Engineer: F34 stands out at this site on ABRACL: an aromatic side chain in a helix, at a site that also holds greasy L65 and L67 in a loop and charged K51 and R55 in a helix. The target is the Costars family protein ABRACL, with this sequence: MNVEHEVSLLIDEIRRLGSKNADGKTSVKFGVLFNDDQCANLFEALVGTLKAAKRKKVITFDGELLLQGVHDNVDVVLLQD
The binder is an antibody Fv, a heavy chain (H:) and a light chain (L:), each numbered sequentially from its first residue. The starting template is: VH: QVQLVQSGAEVKKPGSSVKVSCKASGGAIELLVISWVRQAPGQGLEWMGWIFPIFEMINYAQKFQGRVIITADESSNTAYMELNSLKSEDTAVYYCAKGKDFDVAEEHLRFLVYFDIWGQGTMVTVSS VL: DIVLTQTPLSLPVSLGDQASISCRSSQSLVYNEGNNALHWYLQKPGQSPKLLIYKASNRYSGVPDRFSGSGSGTDFTLKISRVEAEDLGVYFCSQTLGANAITFGAGTKLELK
What do the reported effects rest on?

Analyst: Structures and binding effects alike are computed, and no experiment backs them. For the starting template, the model gives no trustworthy placement on ABRACL, so its contacts can't be read.

Engineer: The first variant carries H:F55H in CDR-H2, with H:D101L and H:F111R in CDR-H3. What do these mutations do?

Analyst: The variant is less likely to bind, by the model, so the template stays. Neither version has a reliable pose, so the contacts explain nothing. One inference is that swapping two large aromatics for more polar side chains costs greasy surface, but the three mutations can't be separated.

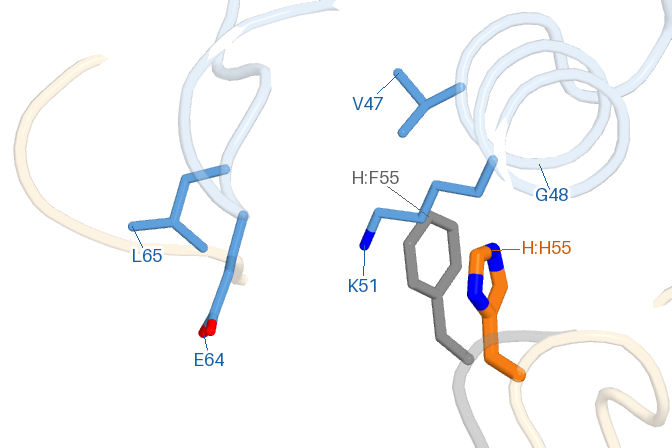
Close-up of H:F55H, with the old side chain in gray, the new one in orange and ABRACL's V47, G48, K51, E64 and L65 in blue. Only one of the repeated predictions is pictured each time, with dashes for its possible hydrogen bonds; the text goes by what most predictions agree on, which may be fewer bonds.

Engineer: Next, two CDR-H3 aromatics change together: H:F102E and H:F111V.

Analyst: Predicted affinity falls, and the template is kept. Again there is no dependable pose on either side of the change. F102E puts a negative charge where an aromatic was, and F111V trims a large side chain; either could plausibly hurt, and the pair doesn't say which does.

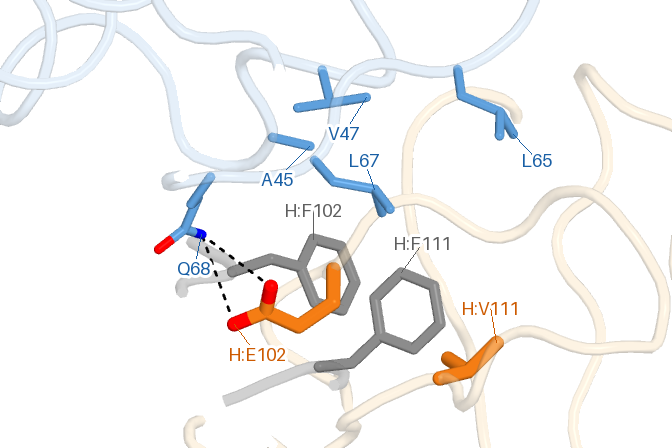
Close-up of H:F102E and H:F111V near ABRACL's A45, V47, L65, L67 and Q68.

Engineer: Staying in CDR-H3, H:V104A comes with H:E106P. One shortens a greasy side chain; the other removes a charge.

Analyst: The modelled interface improves, and this variant becomes the template. It also gains a pose that can be read: H:A104 rests against ABRACL L67, while H:P106 has no lasting contact. That one small contact doesn't explain the gain, and the two mutations share the credit.

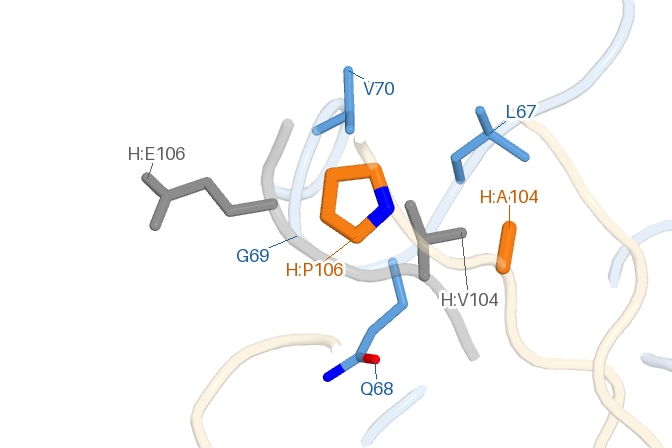
Close-up of H:V104A and H:E106P near ABRACL's L67, Q68, G69 and V70.

Engineer: On the new template, CDR-H2 takes H:F52M and H:I54L, and CDR-H3 takes H:D101Q.

Analyst: This variant is predicted to bind far more weakly, and it is dropped. In the template, H:F52 covers ABRACL A45, V47 and G48. H:I54 lies against K51 and A52, and its backbone hydrogen-bonds to R55. H:D101 only grazes F34 and E44. The variant has no reliable pose, perhaps because reshaping two greasy side chains spoils their fit.

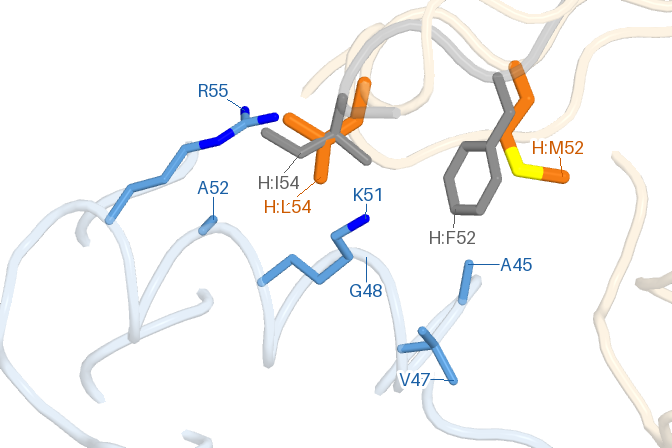
Close-up of H:I54L and H:F52M near ABRACL's A45, V47, G48, K51, A52 and R55.

Engineer: H:I54L returns, now paired with H:F102W in CDR-H3.

Analyst: The mutations are predicted to destabilize the complex strongly, so the template stands. H:I54 has the K51, A52 and R55 contacts just described, and H:F102 sits on ABRACL V47. Neither can be traced in the variant. Leucine is as greasy as isoleucine, so shape may matter here, though the larger tryptophan could equally be at fault.

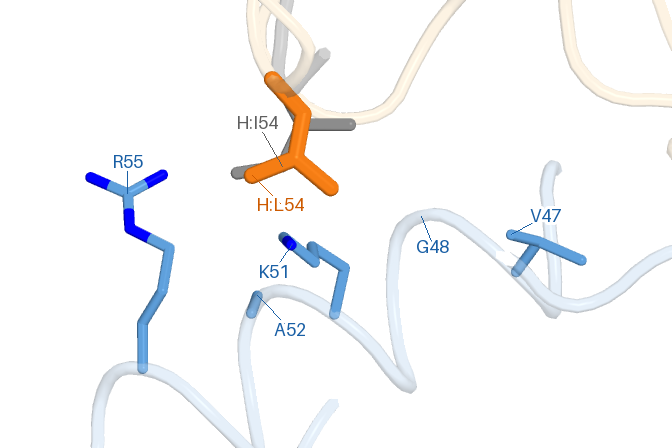
Close-up of H:I54L near ABRACL's V47, G48, K51, A52 and R55.

Engineer: What if H:I54L is combined with H:D103N, which removes a negative charge from CDR-H3?

Analyst: Predicted affinity drops sharply, and the variant is not carried forward. H:D103 touches ABRACL Q68 in the template; that contact and those of H:I54 are lost with the pose. H:I54L is common to three such losses, which casts suspicion on it, but it is never tested alone.

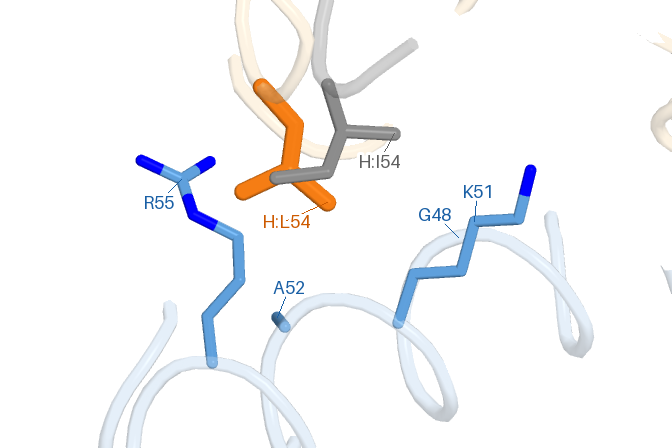
Close-up of H:I54L near ABRACL's G48, K51, A52 and R55.

Engineer: The next set is spread out: H:L32G in CDR-H1, H:P106V in CDR-H3 and L:E33N in CDR-L1.

Analyst: Predicted binding is essentially unchanged, so the template remains. H:L32 gives up its contact with ABRACL E44, and H:G32 only brushes A45. H:A28 also loses N2. Position H:106 has no steady contact with either residue, while L:N33 lightly meets Q68 and G69. These positions appear to lie at the edge of the interface, where small changes are tolerated.

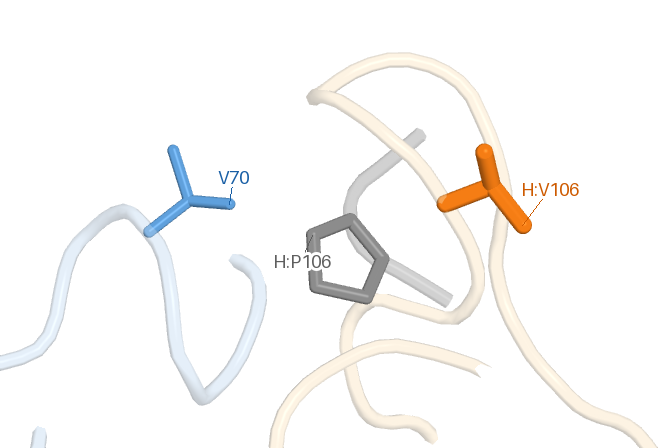
Close-up of H:P106V near ABRACL's V70.

Engineer: Now a larger aromatic in CDR-H2, H:F52W, with H:K98R and H:D101A in CDR-H3.

Analyst: The variant is less likely to bind, by the model, and the template holds. H:F52 covers ABRACL A45, V47 and G48, and H:K98 forms a salt bridge with E44. Arginine keeps the positive charge, so charge alone doesn't account for the loss. Tryptophan's extra bulk may not fit, but no readable pose confirms it.

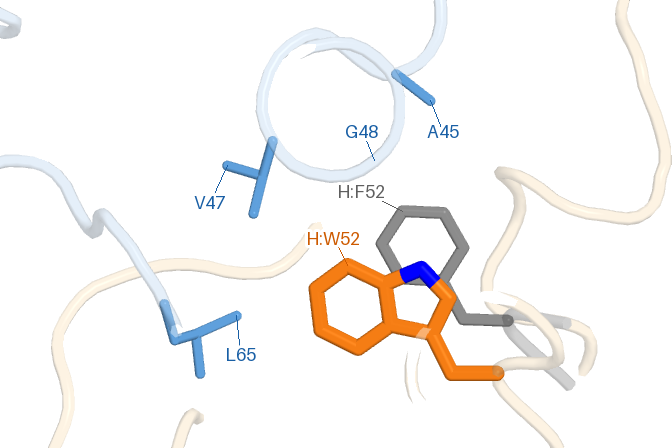
Close-up of H:F52W near ABRACL's A45, V47, G48 and L65.

Engineer: H:G27D adds a charge to CDR-H1, and H:I54S puts a small polar residue in CDR-H2. How does that pair fare?

Analyst: The modelled interface deteriorates badly, and the variant is set aside. H:G27 makes only slight contact with ABRACL M1, whereas H:I54 lies on K51 and A52. Serine offers much less greasy surface there, a likely part of the loss, though the new aspartate may contribute.

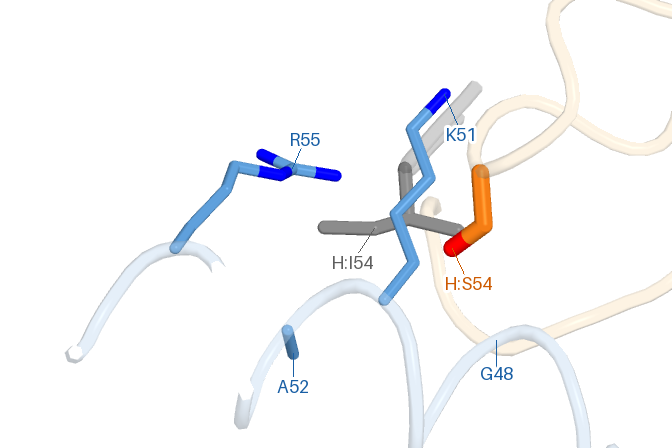
Close-up of H:I54S near ABRACL's G48, K51, A52 and R55.

Engineer: Three loops change at once: H:A28W in CDR-H1, H:F55L in CDR-H2 and H:D116Y in CDR-H3.

Analyst: The variant is predicted to bind much more weakly, leaving the template in place. H:A28 touches ABRACL N2 and shares a backbone hydrogen bond with M1; H:F55 spans V47, K51 and L65. H:D116 sits near E44, a like charge, yet removing it doesn't rescue this combination. Losing the aromatic ring at H:55 is one plausible cause among three.

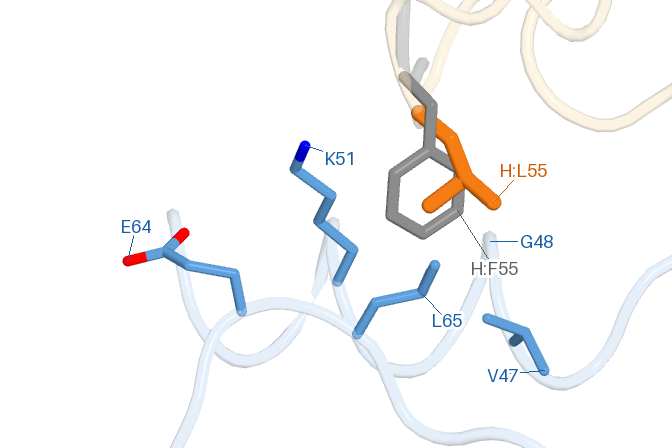
Close-up of H:F55L near ABRACL's V47, G48, K51, E64 and L65.

Engineer: H:F102Y adds a hydroxyl to an aromatic ring, and H:L109E adds a charge elsewhere in CDR-H3.

Analyst: Predicted affinity holds level, so the template isn't replaced. H:Y102 keeps ABRACL V47 and adds A45, which suggests that an aromatic ring suffices here. H:109 touches nothing steadily before or after. Elsewhere, H:F55 gains E64 and H:F111 gains L67, while H:I54 loses A52 and H:K100 loses its salt bridge with E44.

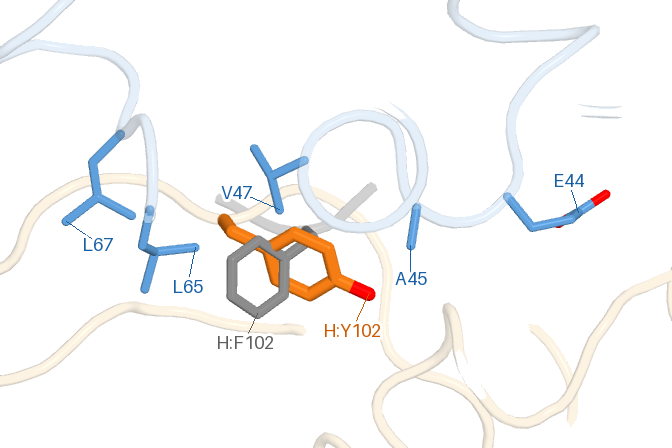
Close-up of H:F102Y near ABRACL's E44, A45, V47, L65 and L67.

Engineer: What about H:L31F in CDR-H1 together with H:F111V in CDR-H3?

Analyst: The pair is predicted to destabilize the complex severely, and the template stays. H:L31 nestles against ABRACL V3, E6 and G48, and H:F111 against L65. The phenylalanine may be too bulky for the first spot and the valine too small for the second; the lost pose can't apportion blame.

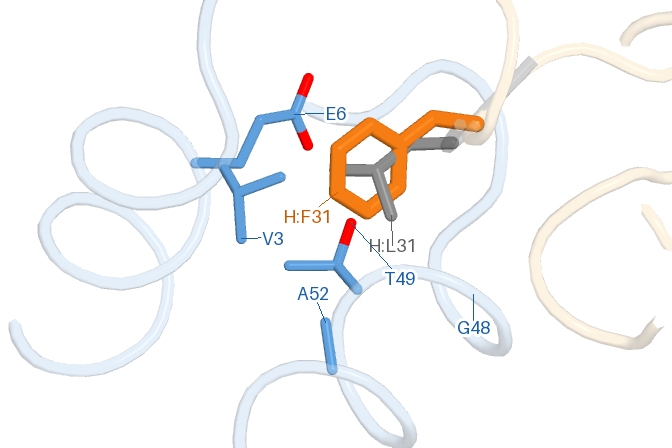
Close-up of H:L31F near ABRACL's V3, E6, G48, T49 and A52.

Engineer: H:F52L in CDR-H2 now joins H:F111Y in CDR-H3.

Analyst: By the model, this variant is far less likely to bind, and it goes no further. The template's H:F52 contacts with ABRACL A45, V47 and G48, and its H:F111 contact with L65, can no longer be placed. Leucine lacks the ring of phenylalanine, a plausible cost at H:52, but H:F111Y is a second suspect.

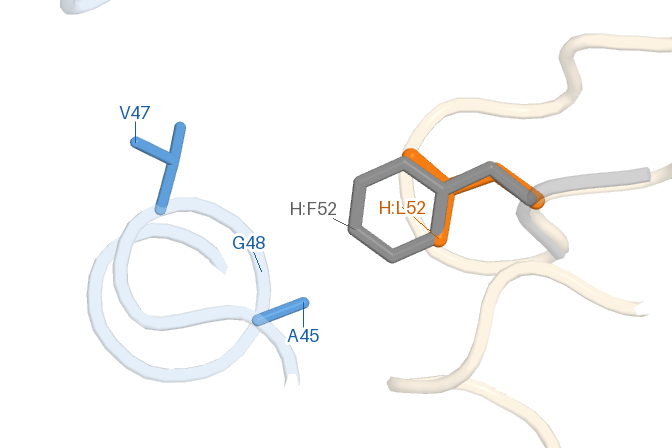
Close-up of H:F52L near ABRACL's A45, V47 and G48.

Engineer: H:L109P in CDR-H3 is paired with L:E33R, a charge reversal in CDR-L1.

Analyst: Predicted affinity rises, and this variant becomes the template. Neither mutated residue has a steady contact before or after. The one recorded gain is indirect: H:F102 now reaches ABRACL L65. The contacts don't really explain the improvement, nor which mutation drives it.

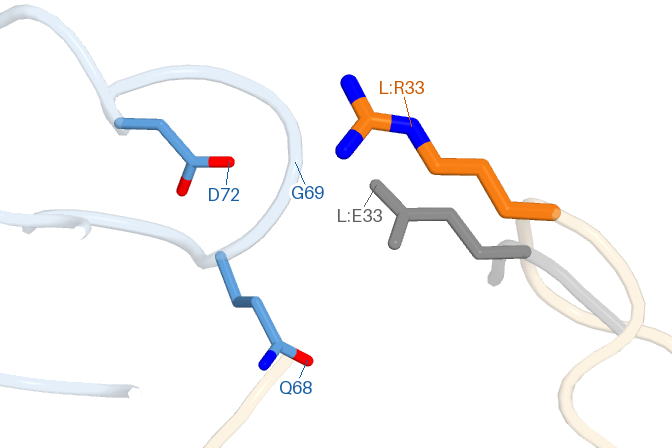
Close-up of L:E33R near ABRACL's Q68, G69 and D72.

Engineer: On that template, CDR-H3 changes at three positions: H:D101L, H:D103G and H:A104V, the last restoring the original valine.

Analyst: The complex is predicted to be much more stable, and the variant is the new template. H:L101 settles on ABRACL A45 and shares a backbone hydrogen bond with E44. H:V104 reaches F34, V47, L65 and L67, with backbone hydrogen bonds to Q68. H:G103 only skims F34 and Q68. H:K100 trades its E44 salt bridge for a hydrogen bond to the backbone of N41, and H:F102 leaves V47 and L65. More greasy contact probably helps, but the three mutations act as a set.

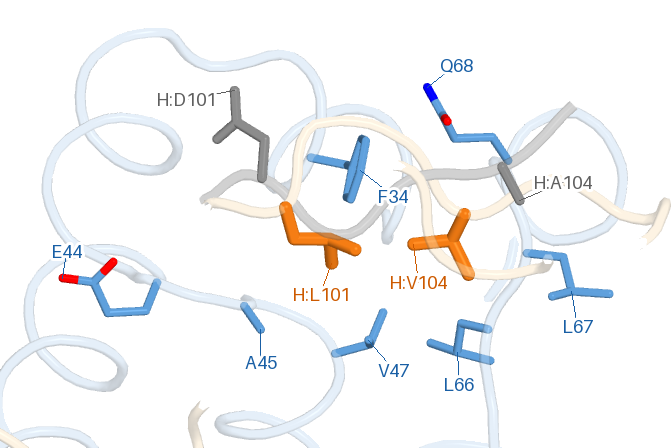
Close-up of H:A104V and H:D101L, with the old binder laid onto the new pose, near ABRACL's F34, E44, A45, V47, L66, L67 and Q68.

Engineer: H:F55L is tried again, this time with L:Y31L in CDR-L1.

Analyst: The variant is predicted to bind more weakly, so the template is retained. H:F55 covers ABRACL V47, G48, K51 and L65; H:L55 keeps only K51. L:Y31 had just a glancing contact with Q68. H:E30 loses its salt bridge with R55 but gains V3, and H:V104 loses L65. The smaller, ringless side chain probably covers less of the greasy patch.

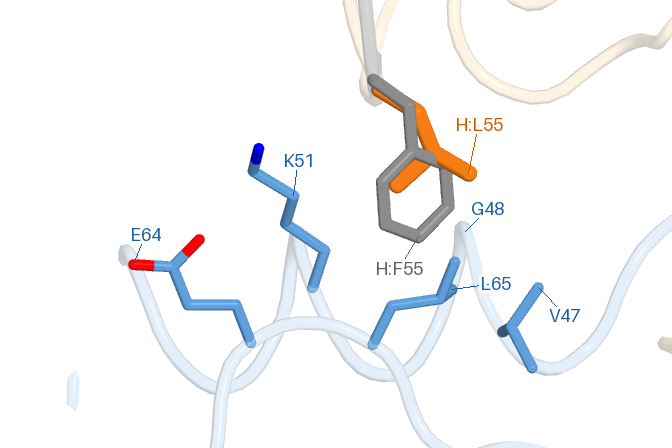
Close-up of H:F55L near ABRACL's V47, G48, K51, E64 and L65.

Engineer: Which design finishes best?

Analyst: The one carrying H:D101L, H:D103G, H:E106P, H:L109P and L:E33R, with valine at H:104. It is predicted to bind far better than the start, with a confidently modelled interface: VH: QVQLVQSGAEVKKPGSSVKVSCKASGGAIELLVISWVRQAPGQGLEWMGWIFPIFEMINYAQKFQGRVIITADESSNTAYMELNSLKSEDTAVYYCAKGKLFGVAPEHPRFLVYFDIWGQGTMVTVSS VL: DIVLTQTPLSLPVSLGDQASISCRSSQSLVYNRGNNALHWYLQKPGQSPKLLIYKASNRYSGVPDRFSGSGSGTDFTLKISRVEAEDLGVYFCSQTLGANAITFGAGTKLELK

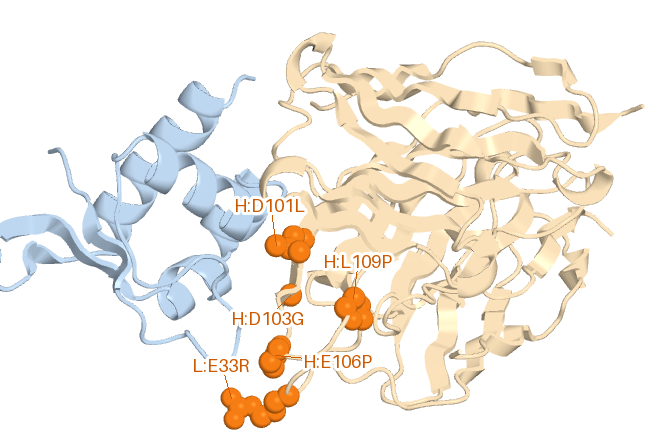
The whole final complex, with ABRACL in pale blue, the binder in pale orange and the side chains that differ from the start as orange spheres.

Engineer: So what does this target want from a binder?

Analyst: The predictions favor a heavy chain that lays greasy side chains over ABRACL's V47, G48 and L65. Phenylalanine is the best choice seen at H:52 and H:55: every replacement tried comes with weaker predicted binding, though always beside other mutations. The same holds for isoleucine at H:54, leucine at H:31 and phenylalanine at H:111. H:102 accepts phenylalanine or tyrosine.

In CDR-H3, leucine at H:101, glycine at H:103 and valine at H:104 work as a set around F34, A45 and L67; alanine at H:104 also served in an earlier template. Positive H:K98 and H:K100 suit the area around E44, and negative H:E30 suits R55. H:D116, a like charge near E44, looks unfavorable, but its one replacement comes in a failing combination.

The predictions advise against trimming or reshaping the central greasy residues, or placing polar ones there. H:32, H:106 and H:109 look more forgiving, and the light chain adds little direct contact.